# Fitting a minibinder to a polyketide cyclase

How does a small protein hold on to a surface that is both greasy and charged? Our target, a polyketide cyclase from a Gemmatimonadota bacterium, poses that problem. Its Met60, Pro122 and Val125 offer nonpolar surface, while Asp58, Arg62 and Glu132 carry charges that are costly to strip of water.

Target sequence: MATVRHSDSIFIQRAVADVFAYMDDVRLEHEWQPNLRDAEQEPPGAAAVGTRRHYVTDFMGRPVKNSYEVKTYEPNQRVVLESMPDSTVTATNEILWASEGTGTRVTMSVEGKPKGVLRFVPGAVLETAFREQMKESLSLLKQRLESEA

The starting binder has 71 residues and two helices: NITGETEEERRQRGIRQVIYIFGLAARDVIEEQEEIKREGKDTPATRARFIRKIAAIIFVAPLFLLELLFP

Co-folded model of the target and the binder:
């Protein structure tokens, strides 16, 4: 099964610090991640390299548990998350924030391979699912941040 | 569950997602093959890959739907 790679970006008319603070709060992540059932950060509070994030998401009607470890943590600039061994995918997620005028350009990237039963999903289907999920998430993120006071 | 969705609502959303994502994936595979043909790069090997990709999508979609329809 080939590696799925996808990257997408969006402009948000909010200061970088506001965008980062919203995106980095796992308690709020369900507001812009539509398939998220549960999210927990260990330890709670401010994130850092080594922080773990445990997610339960919907994948085509099925709950999927995936955990990530923060490998790079540069507030307002860059966060890299790597899947932990018990996840259903081997994946690396990268988020970049950059000032663009008075707003922020957010770039999200994923590179991953399915594990276990997900290896039976056709690669075209997995790629489409990742792309559409990322597109929807970025759209909701923009909507949420630009509608807040 | 932080979304407040019932199990039936999640199941119905899952069915819609299967139909949407598998349909879109098939469309993308078809467009990829049409692009190959337009660029004059079509060979027996590219056609074989296309057939395999489409067949995989068609074969797997019912398996996903059956589980959601008959839990």
């Amino acid at each position: 099964m080939a590696t799925v790679r996808h990257s997408d970006s969006i402009f948000i008319q909010r200061a970088v610090a506001d965008v980062f603070a919203y995106m980095d709060d796992v308690r709020l992540e369900h507001e812009w991640q539509p398939n998220l059932r549960d999210a927990e950060q260990e330890p709670p509070g401010a994130a850092a390299v080594g922080t773990r994030r445990h997610y339960v998401t919907d994948f085509m009607g099925r709950p999927v548990k995936n955990s990530y470890e923060v490998k790079t943590y540069e507030p307002n600039q860059r966060v890299v998350l790597e899947s932990m061994p018990d996840s259903t995918v081997t994946a690396t997620n990268e988020i970049l924030w950059a000032s663009e005028g008075t707003g922020t350009r957010v770039t999200m990237s994923v590179e991953g391979k399915p594990k276990g039963v997900l290896r039976f999903v056709p690669g075209a289907v997995l790629e489409t699912a990742f792309r559409e999920q990322m597109k929807e998430s970025l759209s909701l993120l923009k909507q949420r941040l630009e509608s807040e006071a | 569950n932080i979304t407040g969705e019932t199990e039936e609502e999640r199941r119905q959303r899952g069915i819609r997602q299967v139909i949407y994502i598998f349909g879109l994936a098939a469309r993308d595979v078809i467009e990829e093959q049409e692009e190959i043909k337009r660029e004059g790069k079509d060979t027996p090997a590219t056609r074989a890959r296309f057939i395999r990709k489409i067949a995989a999508i068609i074969f797997v979609a019912p398996l996903f739907l059956l589980e959601l329809l008959f839990p």

All structures and binding effects here are computed predictions; none is measured. Each trial edits the baseline, the best binder so far.

## Trial 1: Ala56Val

Q: Is the binder improved by Ala56Val?

A: It appears not; predicted binding worsens. Both side chains, in the binder's second helix, touch target Pro122. Valine finds no new partner, and its branched shape may crowd the spot or suit the helix less well. Ala56 stays.

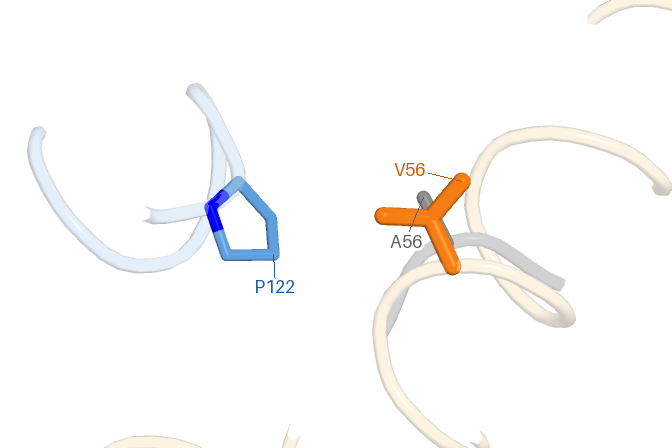
Ala56Val beside target Pro122, with the old side chain gray, the new one orange and target residues blue. These views use one predicted model apiece and draw its polar contacts as dashes; the description keeps to bonds found in a majority of the models.

## Trial 2: Glu39Gln

Q: Before Glu39Gln goes on an order sheet, does it hurt binding?

A: No, it is predicted to be essentially neutral. This position in the binder's first helix has no lasting contact with the target, charged or uncharged. The baseline stands.

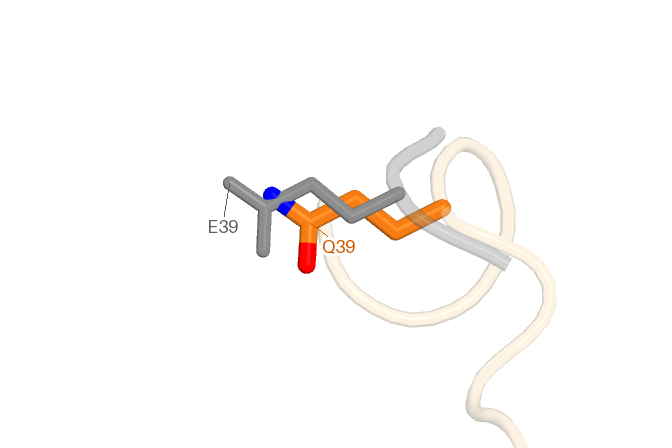
Glu39Gln, with no target residue near enough to draw.

## Trial 3: Lys37Ile

Q: Where does Lys37Ile land relative to the baseline?

A: On par, by prediction. Neither side chain at this first-helix position engages the target, so the added hydrophobic surface has no partner there. We keep Lys37.

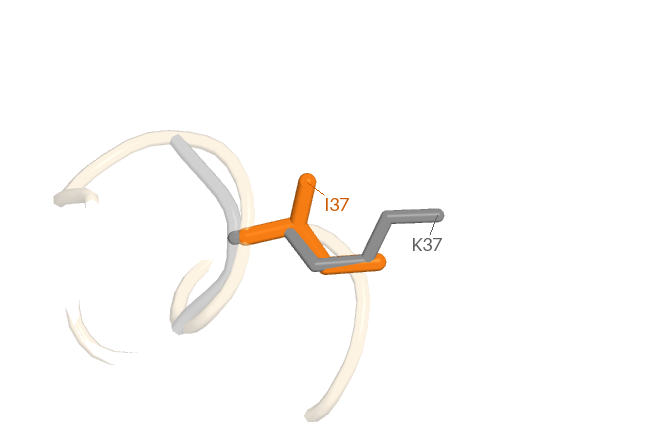
Lys37Ile, with no target residue close enough to show.

## Trial 4: Arg10Asn, Arg13Trp and Ile21Leu

Q: Do these first-helix edits together improve the binder?

A: It appears not; predicted binding falls sharply. Binder Arg10 lies against target Arg37 despite their like charges, whereas asparagine only grazes it. Trp13 rests on target Asn35 and Asp58 without arginine's hydrogen bond and salt bridge. Leu21 keeps isoleucine's contacts with target Met60, Thr128 and Ala129 but loses Glu132. We cannot divide the blame, and none is kept.

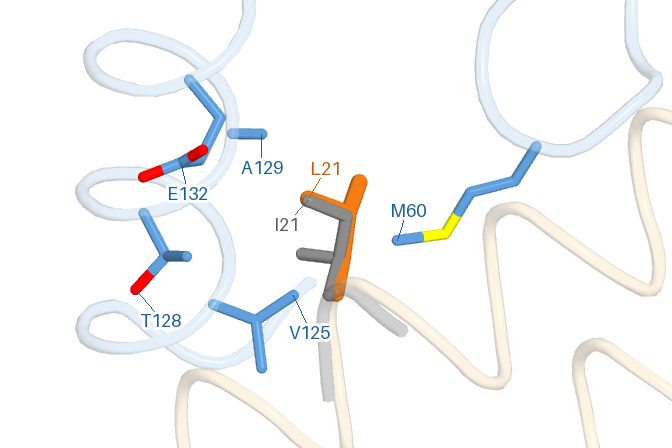
Ile21Leu among target Met60, Val125, Thr128, Ala129 and Glu132.

## Trial 5: Arg10Ala, Ile21Val and Ile57Leu

Q: Would this combination hurt binding?

A: Yes, predicted binding suffers badly. Binder Ala10 scarcely reaches target Arg37, Val21 loses target Glu132, and binder Arg13 gives up its hydrogen bond to target Asn35. In the second helix, Leu57 meets target Pro122 more fully than isoleucine does. Both this trial and the previous one alter positions 10 and 21, which casts suspicion on them without isolating either. The baseline holds.

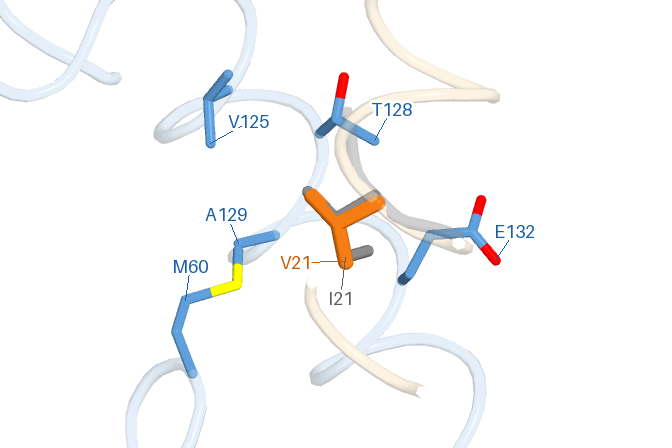
Ile21Val with target Met60, Val125, Thr128, Ala129 and Glu132.

## Trial 6: Leu24Asn

Q: Where does Leu24Asn land?

A: Far below the baseline in predicted binding. From the binder's first helix, leucine covers target Thr128 and Glu132; asparagine only brushes them. Polar residues have carbon atoms too, and a nonpolar partner probably serves these well. Leu24 stays.

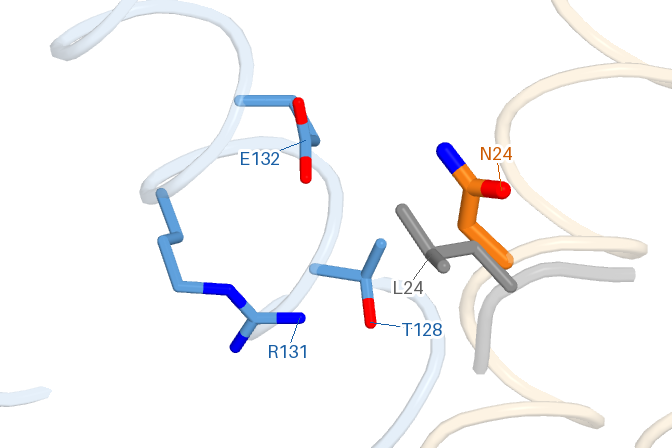
Leu24Asn near target Thr128, Arg131 and Glu132.

## Trial 7: Phe64Gln

Q: Is the binder improved by Phe64Gln?

A: It appears not; modelled binding weakens. The second-helix phenylalanine nestles against target Met60, Arg62 and Val121. Glutamine trades all that for a hydrogen bond to Arg62, which apparently cannot repay the lost nonpolar contact. The edit is dropped.

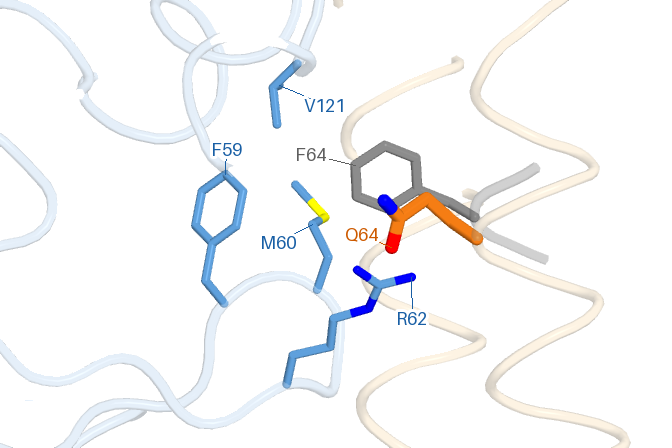
Phe64Gln beside target Phe59, Met60, Arg62 and Val121.

## Trial 8: Leu24Asp

Q: Does Leu24Asp cost us binding?

A: Yes, the predicted loss is large. Leucine's cover over target Thr128 and Glu132 disappears, and a negative charge now sits near Glu132. Repulsion may contribute, but uncharged asparagine also fares badly, so lost packing is the likelier shared cause. We keep Leu24.

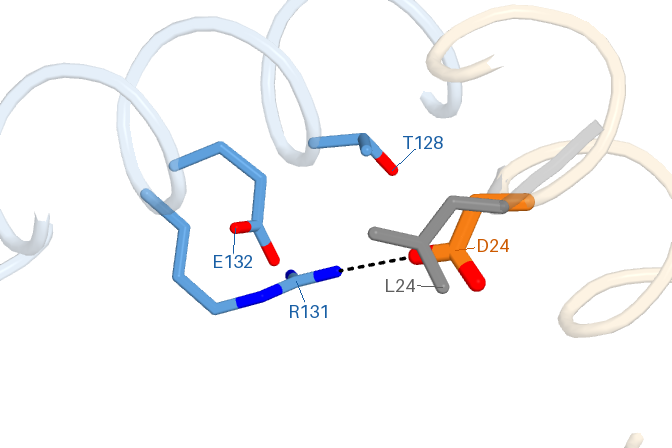
Leu24Asp near target Thr128, Arg131 and Glu132.

## Trial 9: Arg13Phe

Q: Where does Arg13Phe fall against the baseline?

A: Below it, the prediction says. Binder Arg13 hydrogen-bonds to target Asn35 and forms a salt bridge with Asp58. Phenylalanine can do neither, and binder Gln17 also loses its bond to Asn35. This patch seems to want a polar partner, consistent with the tryptophan in trial 4. Arg13 stays.

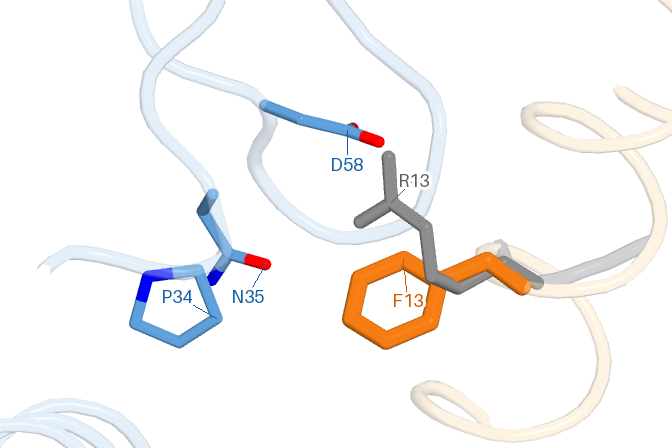
Arg13Phe facing target Pro34, Asn35 and Asp58.

## Trial 10: Asp28Lys

Q: Does Asp28Lys improve the binder?

A: It appears not; predicted binding is about the same. The first-helix aspartate forms a salt bridge with target Arg131, while lysine finds no lasting partner. Perhaps water competes well enough that this bridge adds little. The baseline is unchanged.

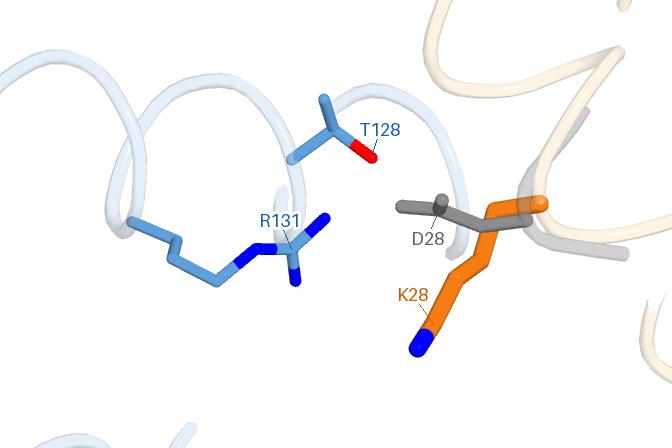
Asp28Lys near target Thr128 and Arg131.

## Trial 11: Glu5Leu

Q: Before we order Glu5Leu, does it hurt binding?

A: No, it is predicted to help. Glu5, in the binder's opening loop, sits near target Asp58, negative beside negative. Leucine makes no persistent target contact, so relief of repulsion is a plausible explanation. The loop also shifts: binder Ile2 gains target Asn35 and Asp58, loses its backbone bond to target Arg37, and yields target His30 to binder Thr3. Glu5Leu enters the baseline.

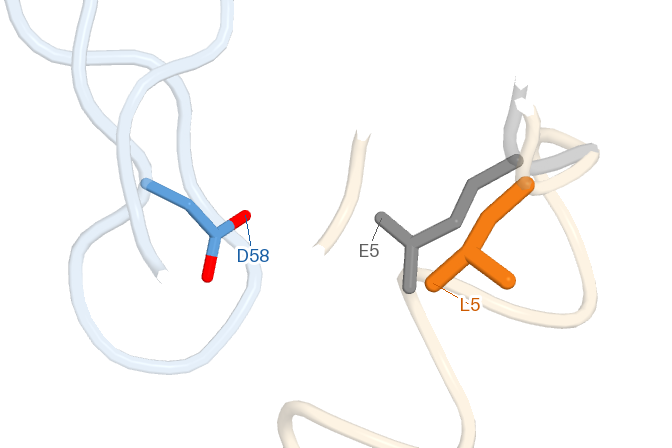
Glu5Leu near target Asp58.

## Trial 12: Tyr20Arg

Q: Where does Tyr20Arg land relative to this baseline?

A: Level with it, by prediction. The first-helix tyrosine's hydrogen bond to target Glu132 becomes a salt bridge, while binder Leu24 slips off target Thr128. The changes may offset each other, or either polar partner may suffice. Tyr20 stays.

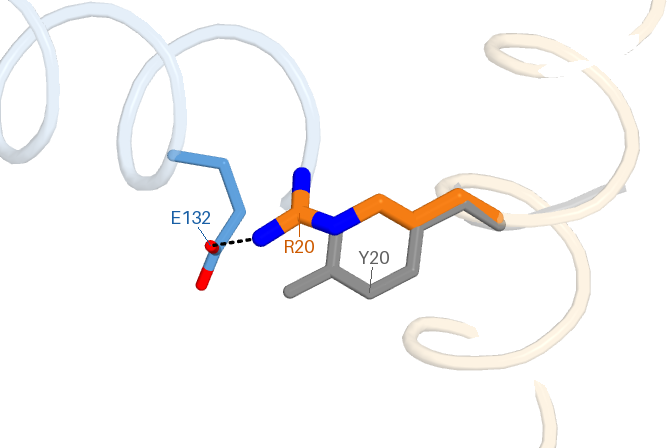
Tyr20Arg beside target Glu132.

## Trial 13: Ala25Gly, Glu67Pro and Leu68Glu

Q: Is the binder improved by this set?

A: It appears not; the prediction is far worse and yields no reliable bound arrangement. In the baseline, binder Ala25 fits against target Ala124, Val125 and Thr128, Glu67 pairs with target Arg62, and Leu68 touches target Gly61. Glycine and proline can both destabilize helices, and glutamate replaces a nonpolar contact with charge, but no single cause is established. All are discarded.

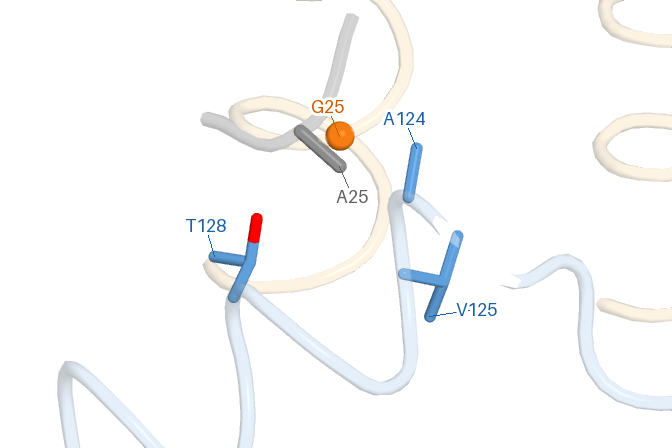
Ala25Gly with target Ala124, Val125 and Thr128.

## Trial 14: Phe22His, Val60Met and Pro62Thr

Q: Do these edits together harm binding?

A: No, they are predicted to help. In the first helix, His22 retains phenylalanine's contacts with target Met60 and Val125. In the second, binder Val60 touches target Pro122, and the longer methionine also reaches Phe120 and Val121. Binder position 62 stays off the target, though removing proline may steady the helix. Binder Ile57 gains target Val125 as Ala56 leaves Pro122. Broader packing could explain the gain, but no edit is isolated. All join the baseline.

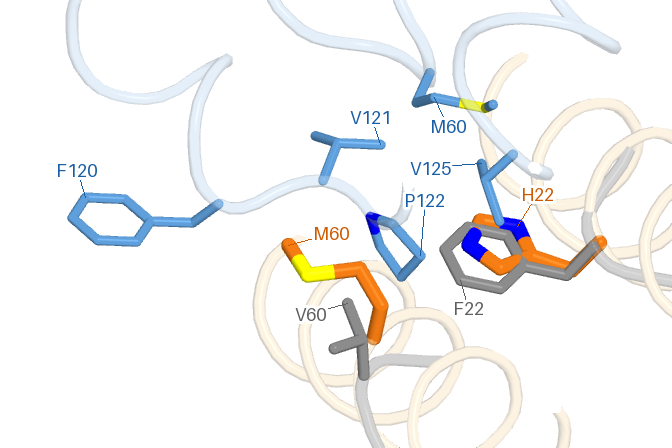
Val60Met and Phe22His among target Met60, Phe120, Val121, Pro122 and Val125.

## Trial 15: Ala25Lys

Q: Where does Ala25Lys land?

A: Far below the baseline in predicted binding, with no dependable placement on the target. The binder's alanine sits directly against target Ala124 and Val125, where a long, charged side chain probably cannot fit. If the glycine in trial 13 contributes to that loss, a methyl group may be just the size needed. Ala25 stays.

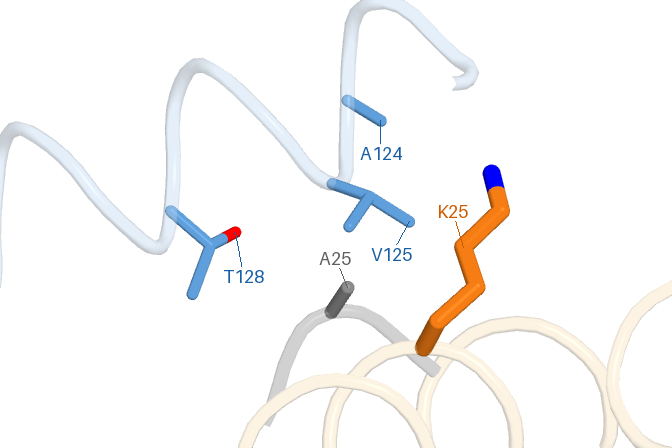
Ala25Lys with target Ala124, Val125 and Thr128.

## Trial 16: Phe64Met

Q: Is the binder improved by Phe64Met?

A: It appears so; predicted binding strengthens. Methionine loses target Val121 but keeps Met60 and Arg62, and its backbone hydrogen-bonds to Arg62. Binder Asn1 also gains a bond to the backbone of target His30. Glutamine in trial 7 bonds to Arg62 without the packing, so flexibility combined with nonpolar character may be the advantage. Phe64Met is carried forward.

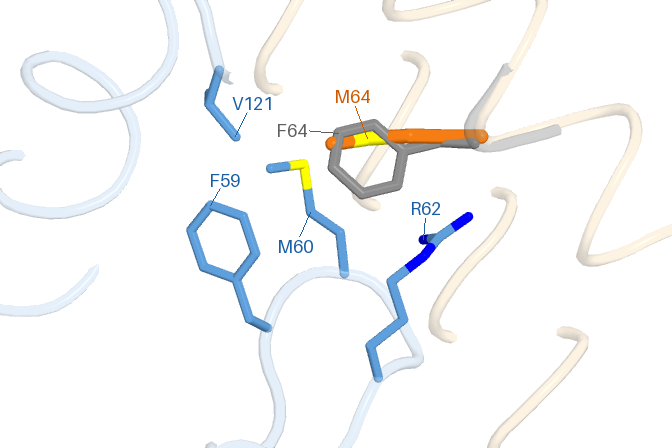
Phe64Met beside target Phe59, Met60, Arg62 and Val121.

## Trial 17: His22Tyr

Q: Would ordering His22Tyr set us back?

A: Yes, predicted binding drops steeply. Both rings touch target Met60 and Val125, so the local contacts do not explain it. Elsewhere, binder Arg10 gains a salt bridge to target Asp58, while binder Asn1, Ile2 and Gln17 lose contacts. Since phenylalanine is accommodated in earlier baselines, tyrosine's extra hydroxyl may be nudging the binder aside. His22 stays.

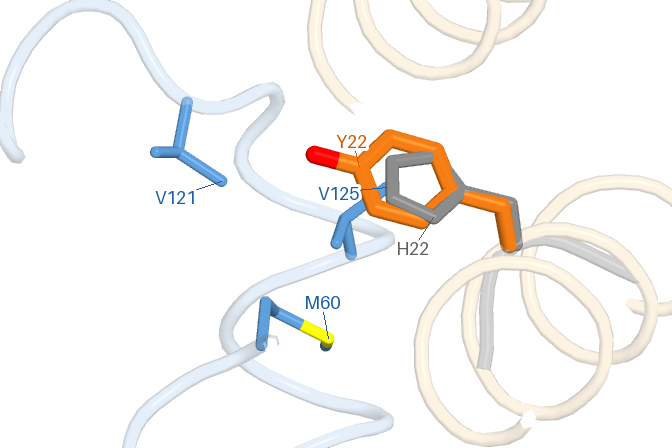
His22Tyr near target Met60, Val121 and Val125.

## Trial 18: Gln17Arg

Q: Where does Gln17Arg stand against the baseline?

A: On par in predicted binding. This first-helix position keeps touching target Met60 and exchanges a hydrogen bond to target Asn35 for a salt bridge with Glu136, apparently an even trade. We keep Gln17.

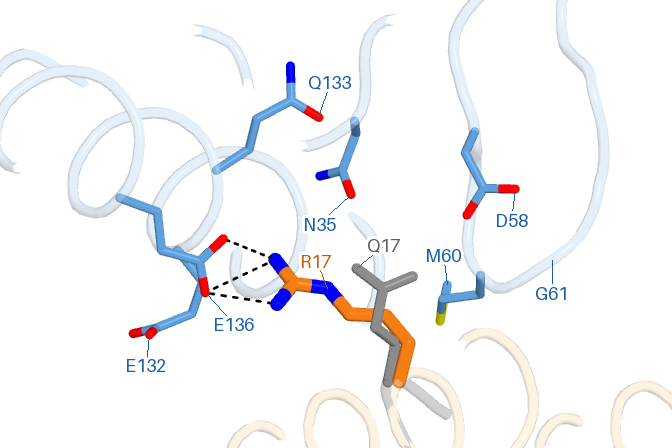
Gln17Arg among target Asn35, Asp58, Met60, Gly61, Glu132, Gln133 and Glu136.

## What this target wants

The best design comes from trial 16 and carries Glu5Leu, Phe22His, Val60Met, Pro62Thr and Phe64Met. Its predicted binding is far better than the starting binder's, and its interface is modelled with confidence.

Final sequence: NITGLTEEERRQRGIRQVIYIHGLAARDVIEEQEEIKREGKDTPATRARFIRKIAAIIFMATLMLLELLFP

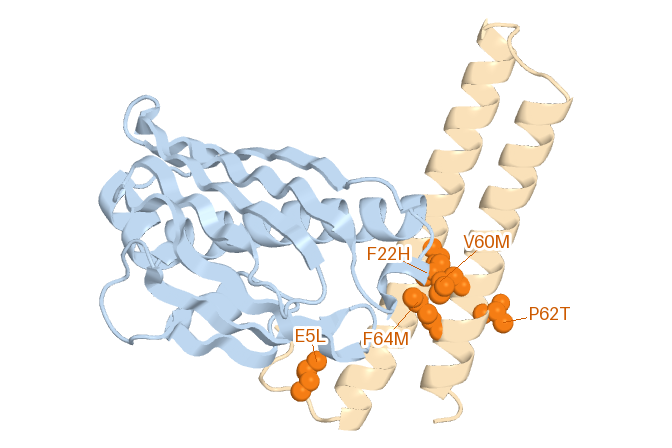
The whole final complex, with the target pale blue, the binder pale orange and side chains that differ from the start as orange spheres.

The predictions favor a closely fitted, largely nonpolar center. Binder Ile21 spans target Met60 and the helix bearing Thr128, though it is never tested alone. Binder position 24 wants a hydrophobic side chain such as leucine over target Thr128 and Glu132, and position 25 a small alanine against target Ala124 and Val125. Position 22 accepts histidine or phenylalanine. On the second helix, methionine is favored at 64, against target Met60 and Arg62, and methionine at 60, against target Pro122, belongs to a favorable combination.

Around that center, the predictions favor binder Arg13 paired with target Asn35 and Asp58, and no negative charge at binder position 5. Binder positions 17, 20, 28, 37 and 39 tolerate the substitutions tried, and new salt bridges alone bring no predicted gain. The binder changes to avoid are short polar residues at 24, lysine at 25, tyrosine at 22, an aromatic ring at 13, valine at 56 and glutamine at 64.